The target was DUF5082 domain-containing protein.

Target sequence: MSGAIIGYTTALYSLKADISIKKEQIIELSMCRKEIKEAKSTLADANKKMTYPYLTSHTWFGHLADTFDDIREEMASASQEIKGVQLTNLVNRIDEKISDLKSEIHSLEHEIHSVERKIEKEKQKQLEEKRGKSHE

Starting minibinder sequence: SSFDEQMRNLVAKAREAGEYDLAAKAQKLHDAWKEGKITDDQIILAVAGGDDGIAELVREVEAND

Co-folded model of the target and the binder:
């Protein structure tokens, strides 16, 4: 019983260290999320510009030029849609991880309070033992 | 020894938590115990007293050097 306080105190600092690491991970993920959202905005702007240039039908065989423009527009739209979906999926995965980390932190904070209560109980038990030890 | 291992773990976890002053004080107490200058019961009571208890025992160890 004499070493229980040292063990509880060690556990307390281990929990605090774990929380600090997870808080740092949330900060890093939040910065990454911001960069991805900026990349999505840049991609949306580029998509608008990519669909602007076209071949003029009066300088080419009109039917062939129209076909190339249609194919070019379909490829640009499909490319931008795929990239936009991938970036949205990344943001969603980051948000899920941040939510998990926050939940883990709340659980660790609960464990800290439990350990603190055990330390206080052990302190009171040792104080009562000193008061009650008249025979030994 | 089991107490030696417990003290090593306490110092390591205090460092990992960024409690460098506490870890340094705990290391001093651990070293004093290894040298036979204080008992494990003195350290247990000091740790039970929190930061103040640890600091008080460190002062006693330093005063007897």
């Amino acid at each position: 019983m004499s070493g229980a306080i040292i063990g509880y105190t060690t556990a307390l600092y281990s929990l605090k260290a774990d929380i600090s690491i997870k808080k740092e991970q949330i900060i890093e993920l939040s910065m990454c999320r911001k960069e991805i959202k900026e990349a999505k905005s840049t991609l949306a702007d580029a998509n608008k510009k990519m669909t602007y240039p076209y071949l003029t039908s009066h300088t080419w065989f009109g039917h062939l030029a129209d076909t190339f423009d249609d194919i070019r527009e379909e490829m640009a739209s499909a490319s931008q849609e795929i990239k936009g979906v991938q970036l949205t999926n990344l943001v969603n995965r980051i948000d899920e991880k941040i939510s998990d980390l926050k939940s883990e932190i709340h659980s660790l904070e609960h464990e800290i309070h439990s350990v603190e209560r055990k330390i206080e109980k052990e302190k009171q038990k040792q104080l009562e033992e000193k008061r009650g030890k008249s025979h030994e | 020894s089991s107490f030696d291992e417990q003290m090593r773990n306490l110092v390591a976890k205090a460092r990992e938590a960024g409690e460098y002053d506490l870890a340094a004080k705990a290391q001093k107490l651990h070293d004093a115990w290894k040298e036979g200058k204080i008992t494990d019961d003195q350290i247990i009571l000091a740790v039970a007293g929190g930061d103040d208890g640890i600091a008080e025992l460190v002062r006693e160890v330093e005063a007897n050097d």

All structures and outcomes were computed rather than measured, with each effect reflecting how a predictive model rated the interface.

## Variant 1: L22P + I43M

The replacements L22P + I43M, in the binder's second and third helices, were expected to reduce affinity greatly. Binder Leu22 had rested against target Tyr13, and binder Ile43 had only grazed target Ile6; the variant could not be placed reliably. Proline lacks the backbone NH that a helix uses for hydrogen bonding, making it the likelier culprit, although the two changes were not separated. The starting design was kept.

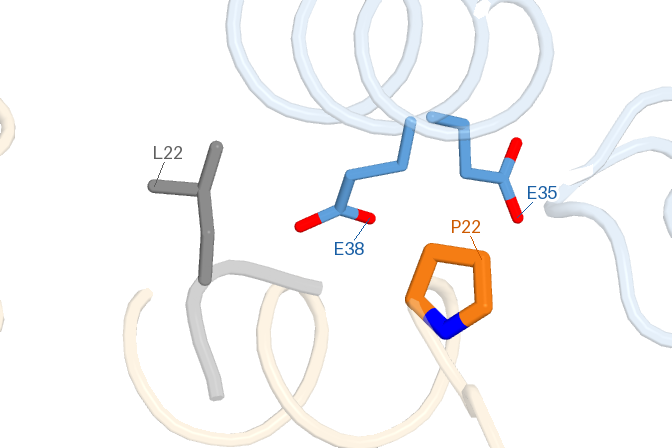
L22P, with the old binder overlaid on the new pose, showing the old side chain in gray, the new in orange, and target Glu35 and Glu38 in blue. Each close-up shows one of several predicted models, with close polar atoms joined by dashes; the text goes by what most predictions agree on, which may be fewer bonds.

## Variant 2: K13A + A14M

In the first helix, K13A + A14M was expected to enhance affinity. Binder Lys13 had lain against target Thr10 and Ser14, whereas alanine met Thr10 and Tyr13. Next door, methionine turned a marginal contact with target Tyr13 into close packing. The pair probably enclosed the aromatic ring more fully in nonpolar surface, though neither replacement could be credited alone. Both were carried forward in the best design so far.

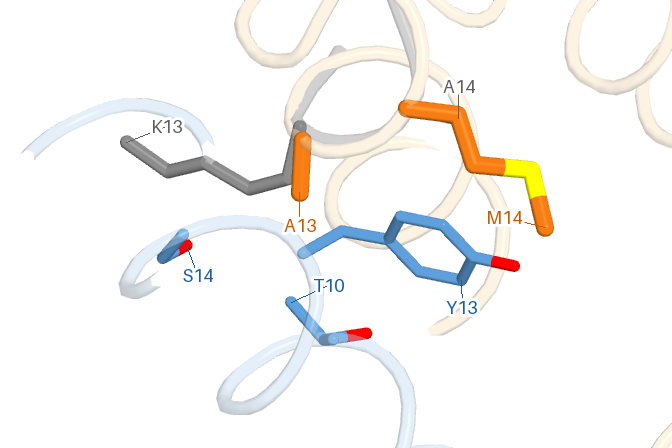
K13A + A14M beside target Thr10, Tyr13 and Ser14.

## Variant 3: L22F

On its own, L22F in the second helix was expected to reduce affinity relative to variant 2. Leucine had packed against target Tyr13, but phenylalanine hardly touched it. Aromatic rings often pair well, yet this site apparently suited the shape of leucine better than a larger, flat side chain. Leucine stayed.

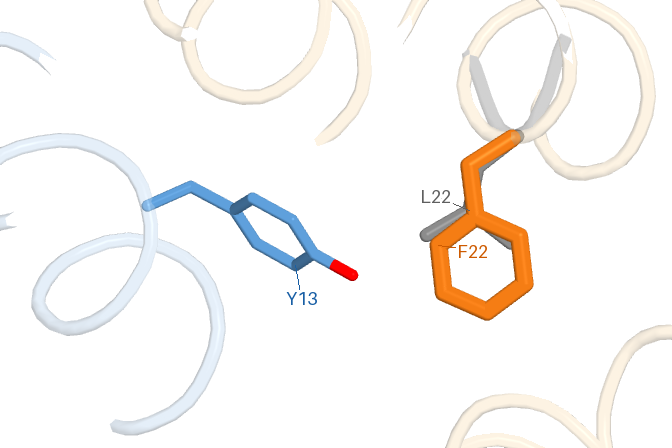
L22F beside target Tyr13.

## Variant 4: L22F + L45M

A large reduction in affinity was expected from L22F + L45M, and neither replacement was kept. Binder position 22 lost its hold on target Tyr13, and position 45, in the third helix, lost a faint contact with target Lys130. The binder shifted, separating its Ala13 from target Tyr13 and its Val47 from target Ile5. Since L22F alone had cost less, the methionine seemed to add to the damage.

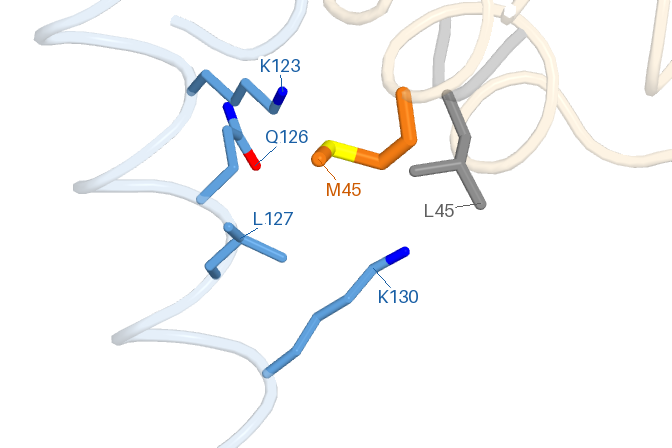
L45M with target Lys123, Gln126, Leu127 and Lys130.

## Variant 5: Q6V + I43M

Q6V + I43M, in the first and third helices, was expected to reduce affinity sharply and was set aside. Binder Gln6 had only skimmed target Gly3, Ile6 and Thr10, and binder Ile43 had skimmed Ile6, yet no dependable pose remained. Such light contacts did not explain the loss. Both variants containing I43M fared badly, but it was never tested alone.

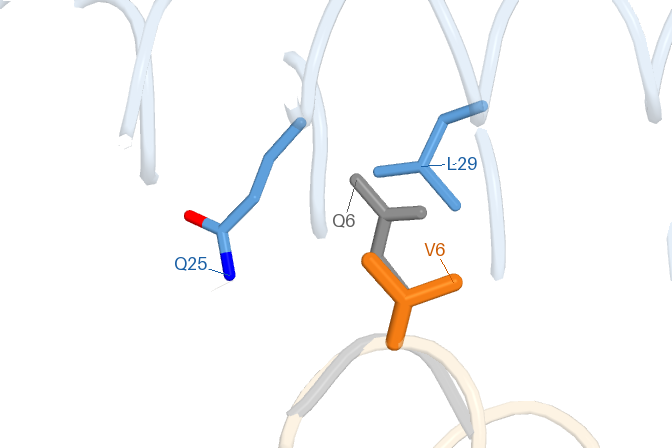
Q6V, with the old binder overlaid on the new pose, and target Gln25 and Leu29.

## Variant 6: V47L

The single replacement V47L, in the third helix, was expected to reduce affinity greatly. Valine had fitted against target Ile5, Ile6 and Thr9, whereas leucine reached only Ile6. Binder Ile44 also lost target Ile5 and Ile6, and new packing of binder Gln6 and Met7 on Ile6 did not compensate. The longer side chain may have propped the helix away from a closely fitted surface. Valine was retained.

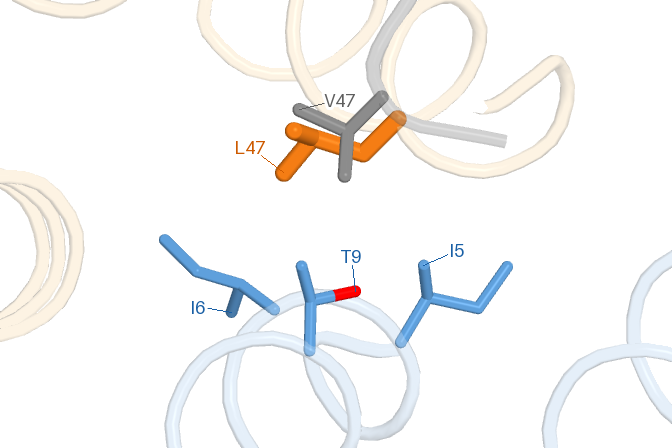
V47L beside target Ile5, Ile6 and Thr9.

## Variant 7: M14I + A26V

With M14I + A26V, predicted affinity was essentially unchanged. Isoleucine packed on target Tyr13 as methionine had, suggesting that either hydrophobic side chain could serve. Binder position 26, in the second helix, stayed clear of the target. Binder Leu45 gained packing on target Lys130, while binder Glu19 lost its packing on the tyrosine. The pair was not adopted.

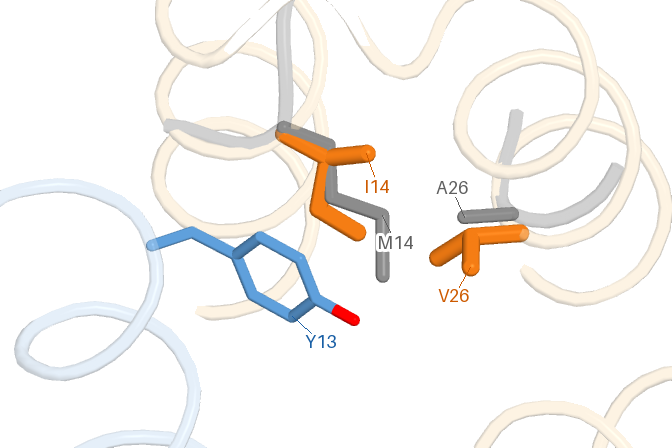
M14I + A26V with target Tyr13.

## Variant 8: M7L + D51L

M7L + D51L, in the first and fourth helices, was expected to leave affinity about the same. Binder Leu7 brushed target Ile6 just as methionine had, while binder Leu51 gave up the aspartate's slight contact with target Tyr13. Both positions appeared peripheral in this design, and variant 2 remained the best design so far.

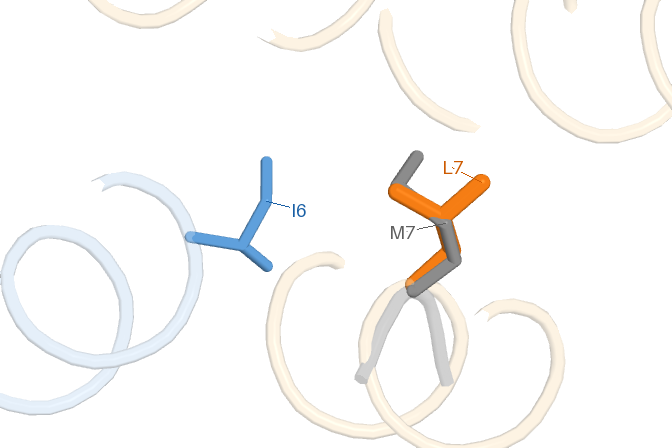
M7L beside target Ile6.

## Variant 9: N9T + A13V

Affinity was expected to fall steeply with N9T + A13V, so the pair was dropped. Binder Asn9 had lightly touched target Thr10, and binder Ala13 had nestled against Thr10 and Tyr13; afterward the binder's placement was uncertain. Threonine and valine both branch at the beta carbon, next to the backbone, which could have crowded the interface or destabilized the first helix.

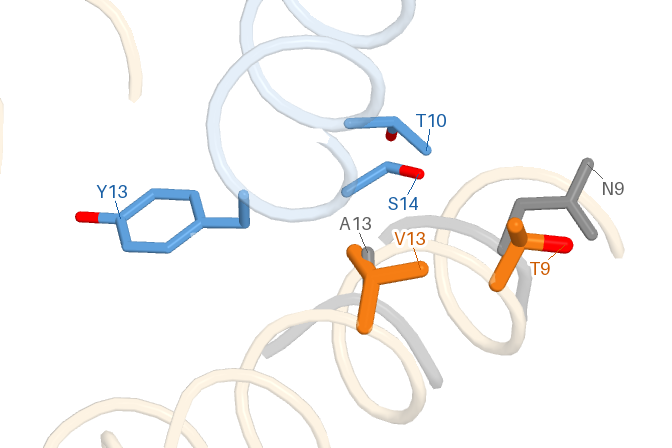
N9T + A13V with target Thr10, Tyr13 and Ser14.

## Variant 10: M14I + V47I

The combination M14I + V47I was expected to reduce affinity and was not kept. Binder Ile14 still met target Tyr13, and binder Ile47 still met target Ile5, Ile6 and Thr9. However, binder Ile44 and Ala48 lost target Ile5, and binder Glu19 lost the tyrosine, although binder Phe3 gained target Ile6. Because M14I had been tolerated in variant 7, the extra carbon at binder position 47 was the likelier cause.

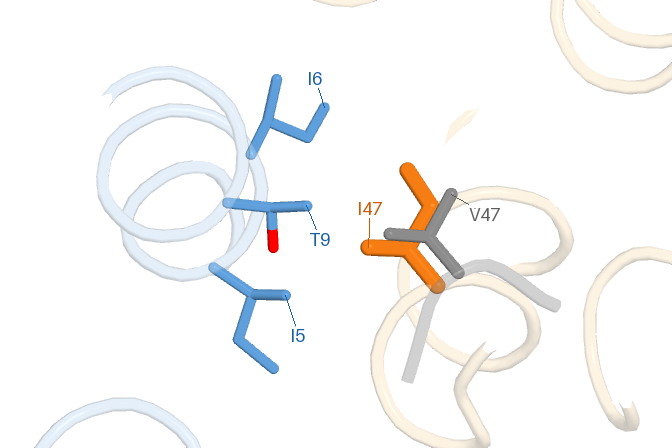
V47I beside target Ile5, Ile6 and Thr9.

## Variant 11: A13L + E16V

For A13L + E16V, both in the first helix, the expected reduction in affinity was large. Binder Ala13 had fitted against target Thr10 and Tyr13, while binder Glu16 had scarcely reached target Ala17. The variant had no credible pose and was discarded. Leucine may have been too broad for the alanine's space, though valine could also have weakened the helix.

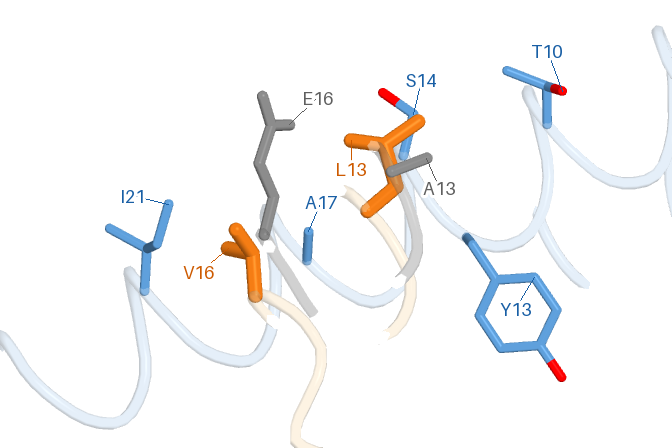
A13L + E16V with target Thr10, Tyr13, Ser14, Ala17 and Ile21.

## Variant 12: L10Y + A13I

L10Y + A13I, a turn apart in the first helix, was expected to reduce affinity severely. Binder Tyr10 preserved the leucine's contacts with target Ile6, Thr9 and Thr10, and binder Ile13 added target Ser14 to Thr10 and Tyr13. Elsewhere, binder Phe3 gained target Ile6 and binder Ala48 lost target Ile5. These contacts hardly accounted for the result; the bulkier side chains perhaps touched the same surface with a poorer fit. Neither was retained.

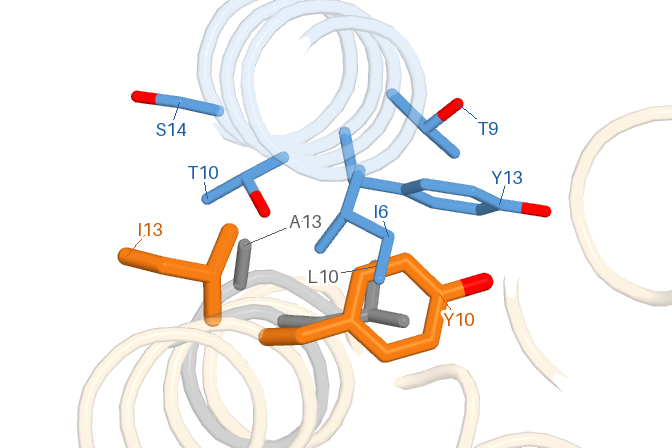
L10Y + A13I with target Ile6, Thr9, Thr10, Tyr13 and Ser14.

## Variant 13: L10Y + I44Y

Introducing two tyrosines, L10Y + I44Y, was expected to reduce affinity greatly. Binder Leu10 had covered target Ile6, Thr9 and Thr10, and binder Ile44, from the third helix, had covered target Ser2, Ile5 and Ile6. No trustworthy pose survived, possibly because rigid rings with polar tips could not reproduce the aliphatic packing around target Ile6. The original residues stayed.

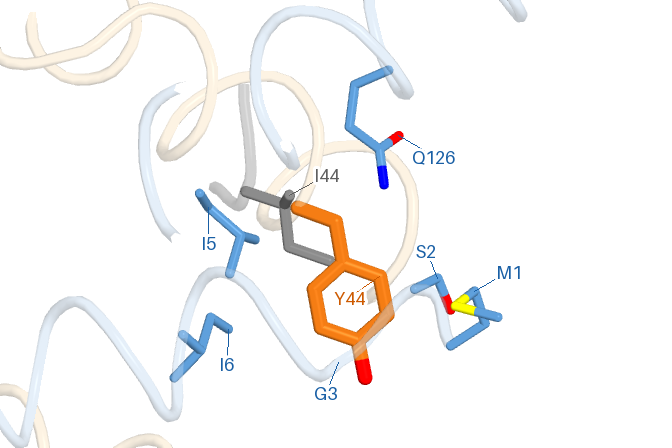
I44Y with target Met1, Ser2, Gly3, Ile5, Ile6 and Gln126.

## Variant 14: I44N + A48D

Much lower affinity was expected for I44N + A48D in the third helix, and the pair was rejected. Binder Ile44 had packed on target Ser2, Ile5 and Ile6, and binder Ala48 on target Ile5 and Lys123. Neither new residue held a lasting contact, the binder moved, and its Val47 left target Ile5. Burying polar groups against isoleucines costs them their hydration, which probably outweighed any attraction between the aspartate and the target lysine.

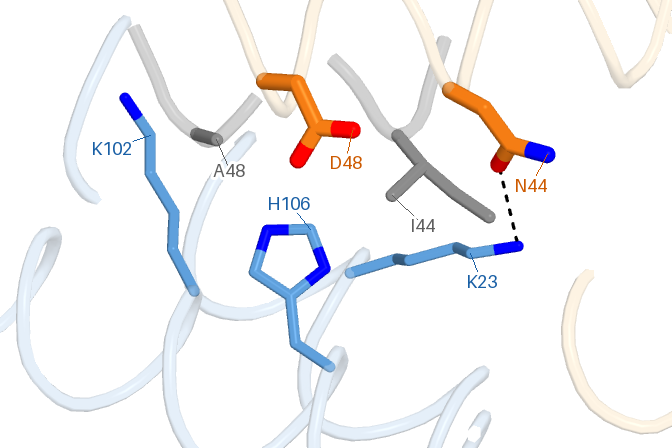
I44N + A48D, with the old binder overlaid on the new pose, and target Lys23, Lys102 and His106.

## Variant 15: G49N

G49N, in the third helix, was expected to enhance affinity. Glycine had made no persistent contact, whereas asparagine formed a hydrogen bond to target Lys123. An amide oxygen is a good acceptor for a lysine's amino group, and this added polar contact plausibly explained the gain, even though binder Val47 no longer packed on target Ile5. G49N joined K13A + A14M in the best design so far.

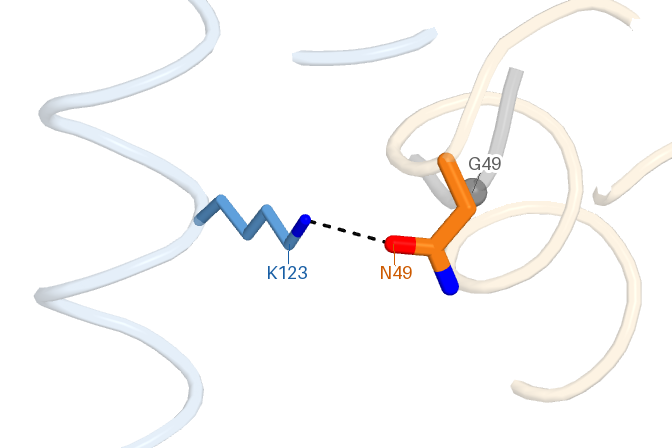
G49N beside target Lys123.

## Variant 16: F3M + V47H

Compared with variant 15, F3M + V47H was expected to reduce affinity sharply. Binder position 3, in the first helix, lost its glancing contact with target Ile6. Histidine kept the valine's contact with target Ile6 but not Thr9, and binder Ala13 parted from target Tyr13. The larger, more polar ring probably fitted poorly, in line with the other enlargements of binder Val47. Neither replacement was kept.

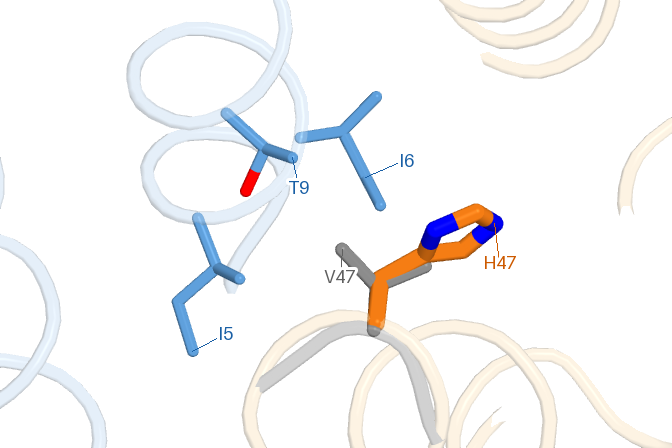
V47H beside target Ile5, Ile6 and Thr9.

## Variant 17: E16K

The charge reversal E16K in the first helix had no appreciable effect on predicted affinity. Lysine, like glutamate, merely grazed target Ala17, whose methyl group offers no partner for either charge. This suggested that the sign of the charge mattered little here, and glutamate was retained.

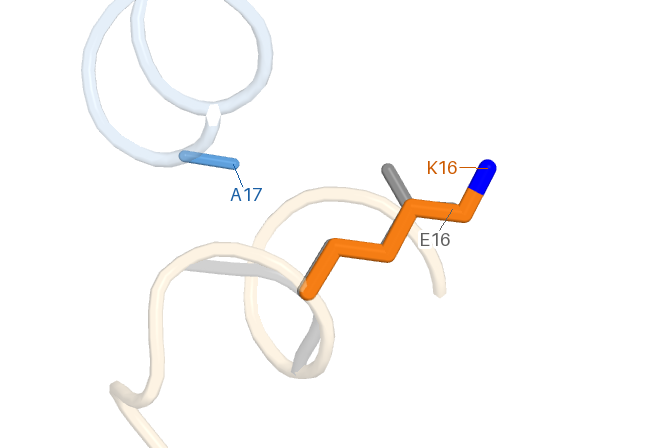
E16K beside target Ala17.

## Variant 18: A17I + E19W

A17I + E19W was expected to reduce affinity by a wide margin and was not adopted. Binder Ala17, in the first helix, had sat against target Tyr13 and Ala17, while binder Glu19 had reached the same tyrosine from the following loop. The variant could not be positioned with confidence. Either enlarged side chain might have overfilled the space around the ring.

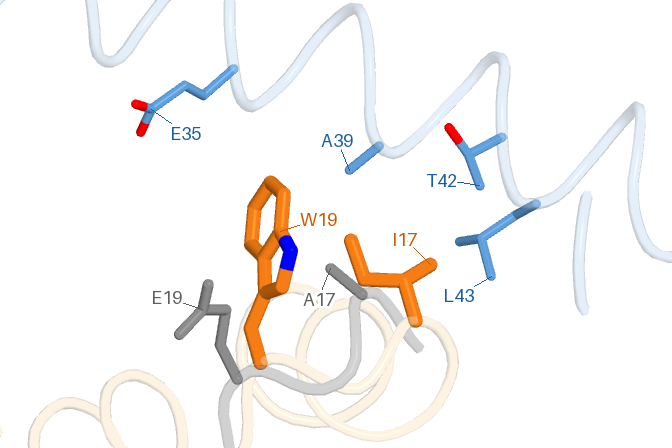
A17I + E19W, with the old binder overlaid on the new pose, and target Glu35, Ala39, Thr42 and Leu43.

## Variant 19: L10N + E16I

A large loss of affinity was expected from L10N + E16I in the first helix. Binder Leu10 had spanned target Ile6, Thr9 and Thr10, whereas binder Glu16 had only brushed target Ala17. No reliable pose emerged. Exchanging a central hydrophobic side chain for a polar amide was the more plausible cause, although the isoleucine could have contributed. Both replacements were dropped.

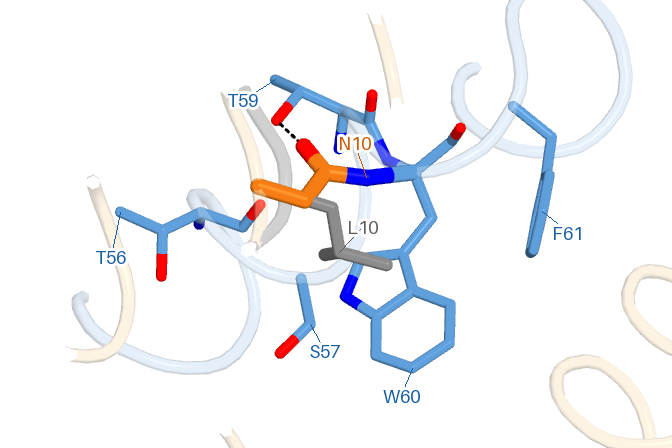
L10N, with the old binder overlaid on the new pose, and target Thr56, Ser57, Thr59, Trp60 and Phe61.

## The resulting design

The best design overall was variant 15, carrying K13A + A14M + G49N. Its interface was predicted with confidence, and its expected affinity was far above that of the start.

Final sequence: SSFDEQMRNLVAAMREAGEYDLAAKAQKLHDAWKEGKITDDQIILAVANGDDGIAELVREVEAND

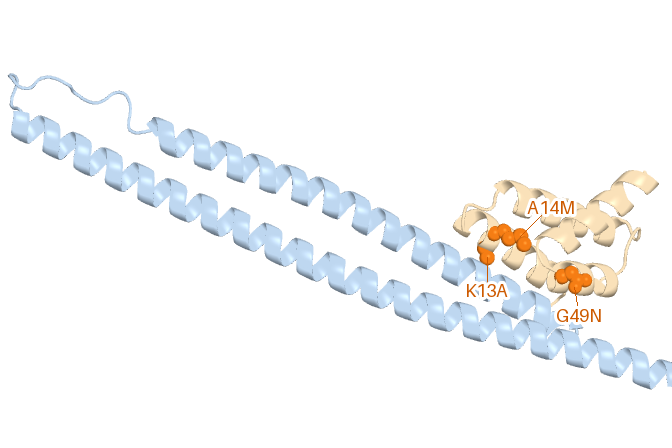
The whole final complex, with the target in pale blue, the binder in pale orange and the side chains that differ from the start as orange spheres.

## What the target wanted from a binder

The predictions favored close, mostly nonpolar packing along the target helix from Ile5 to Ala17. Binder Leu10, Ile44, Val47 and Ala48 covered the patch formed by target Ile5, Ile6, Thr9 and Thr10, where aliphatic side chains of matching size did best. Binder position 47 was especially exacting, since even leucine was strongly disfavored.

Target Tyr13 was surrounded by binder Ala13, Met14, Ala17, Glu19 and Leu22. The favored binder had alanines at 13 and 17, methionine or isoleucine at 14, and leucine rather than phenylalanine at 22. Among polar contacts, binder Asn49, hydrogen-bonded to target Lys123, gave the only predicted gain traceable to a single replacement. Binder Asp51 also hydrogen-bonded to target Tyr13 in the final model, although an earlier variant had tolerated its loss. At the margin, binder position 16 accepted either charge.

The predictions argued against enlarging binder Val47 and, on the evidence of paired replacements only, against branched side chains at 13, extra bulk at 17 and 19, proline at 22, tyrosine or asparagine at 10 and 44, and aspartate at 48. They favored keeping the hydrophobic center snug and adding a hydrogen-bond partner at its edge.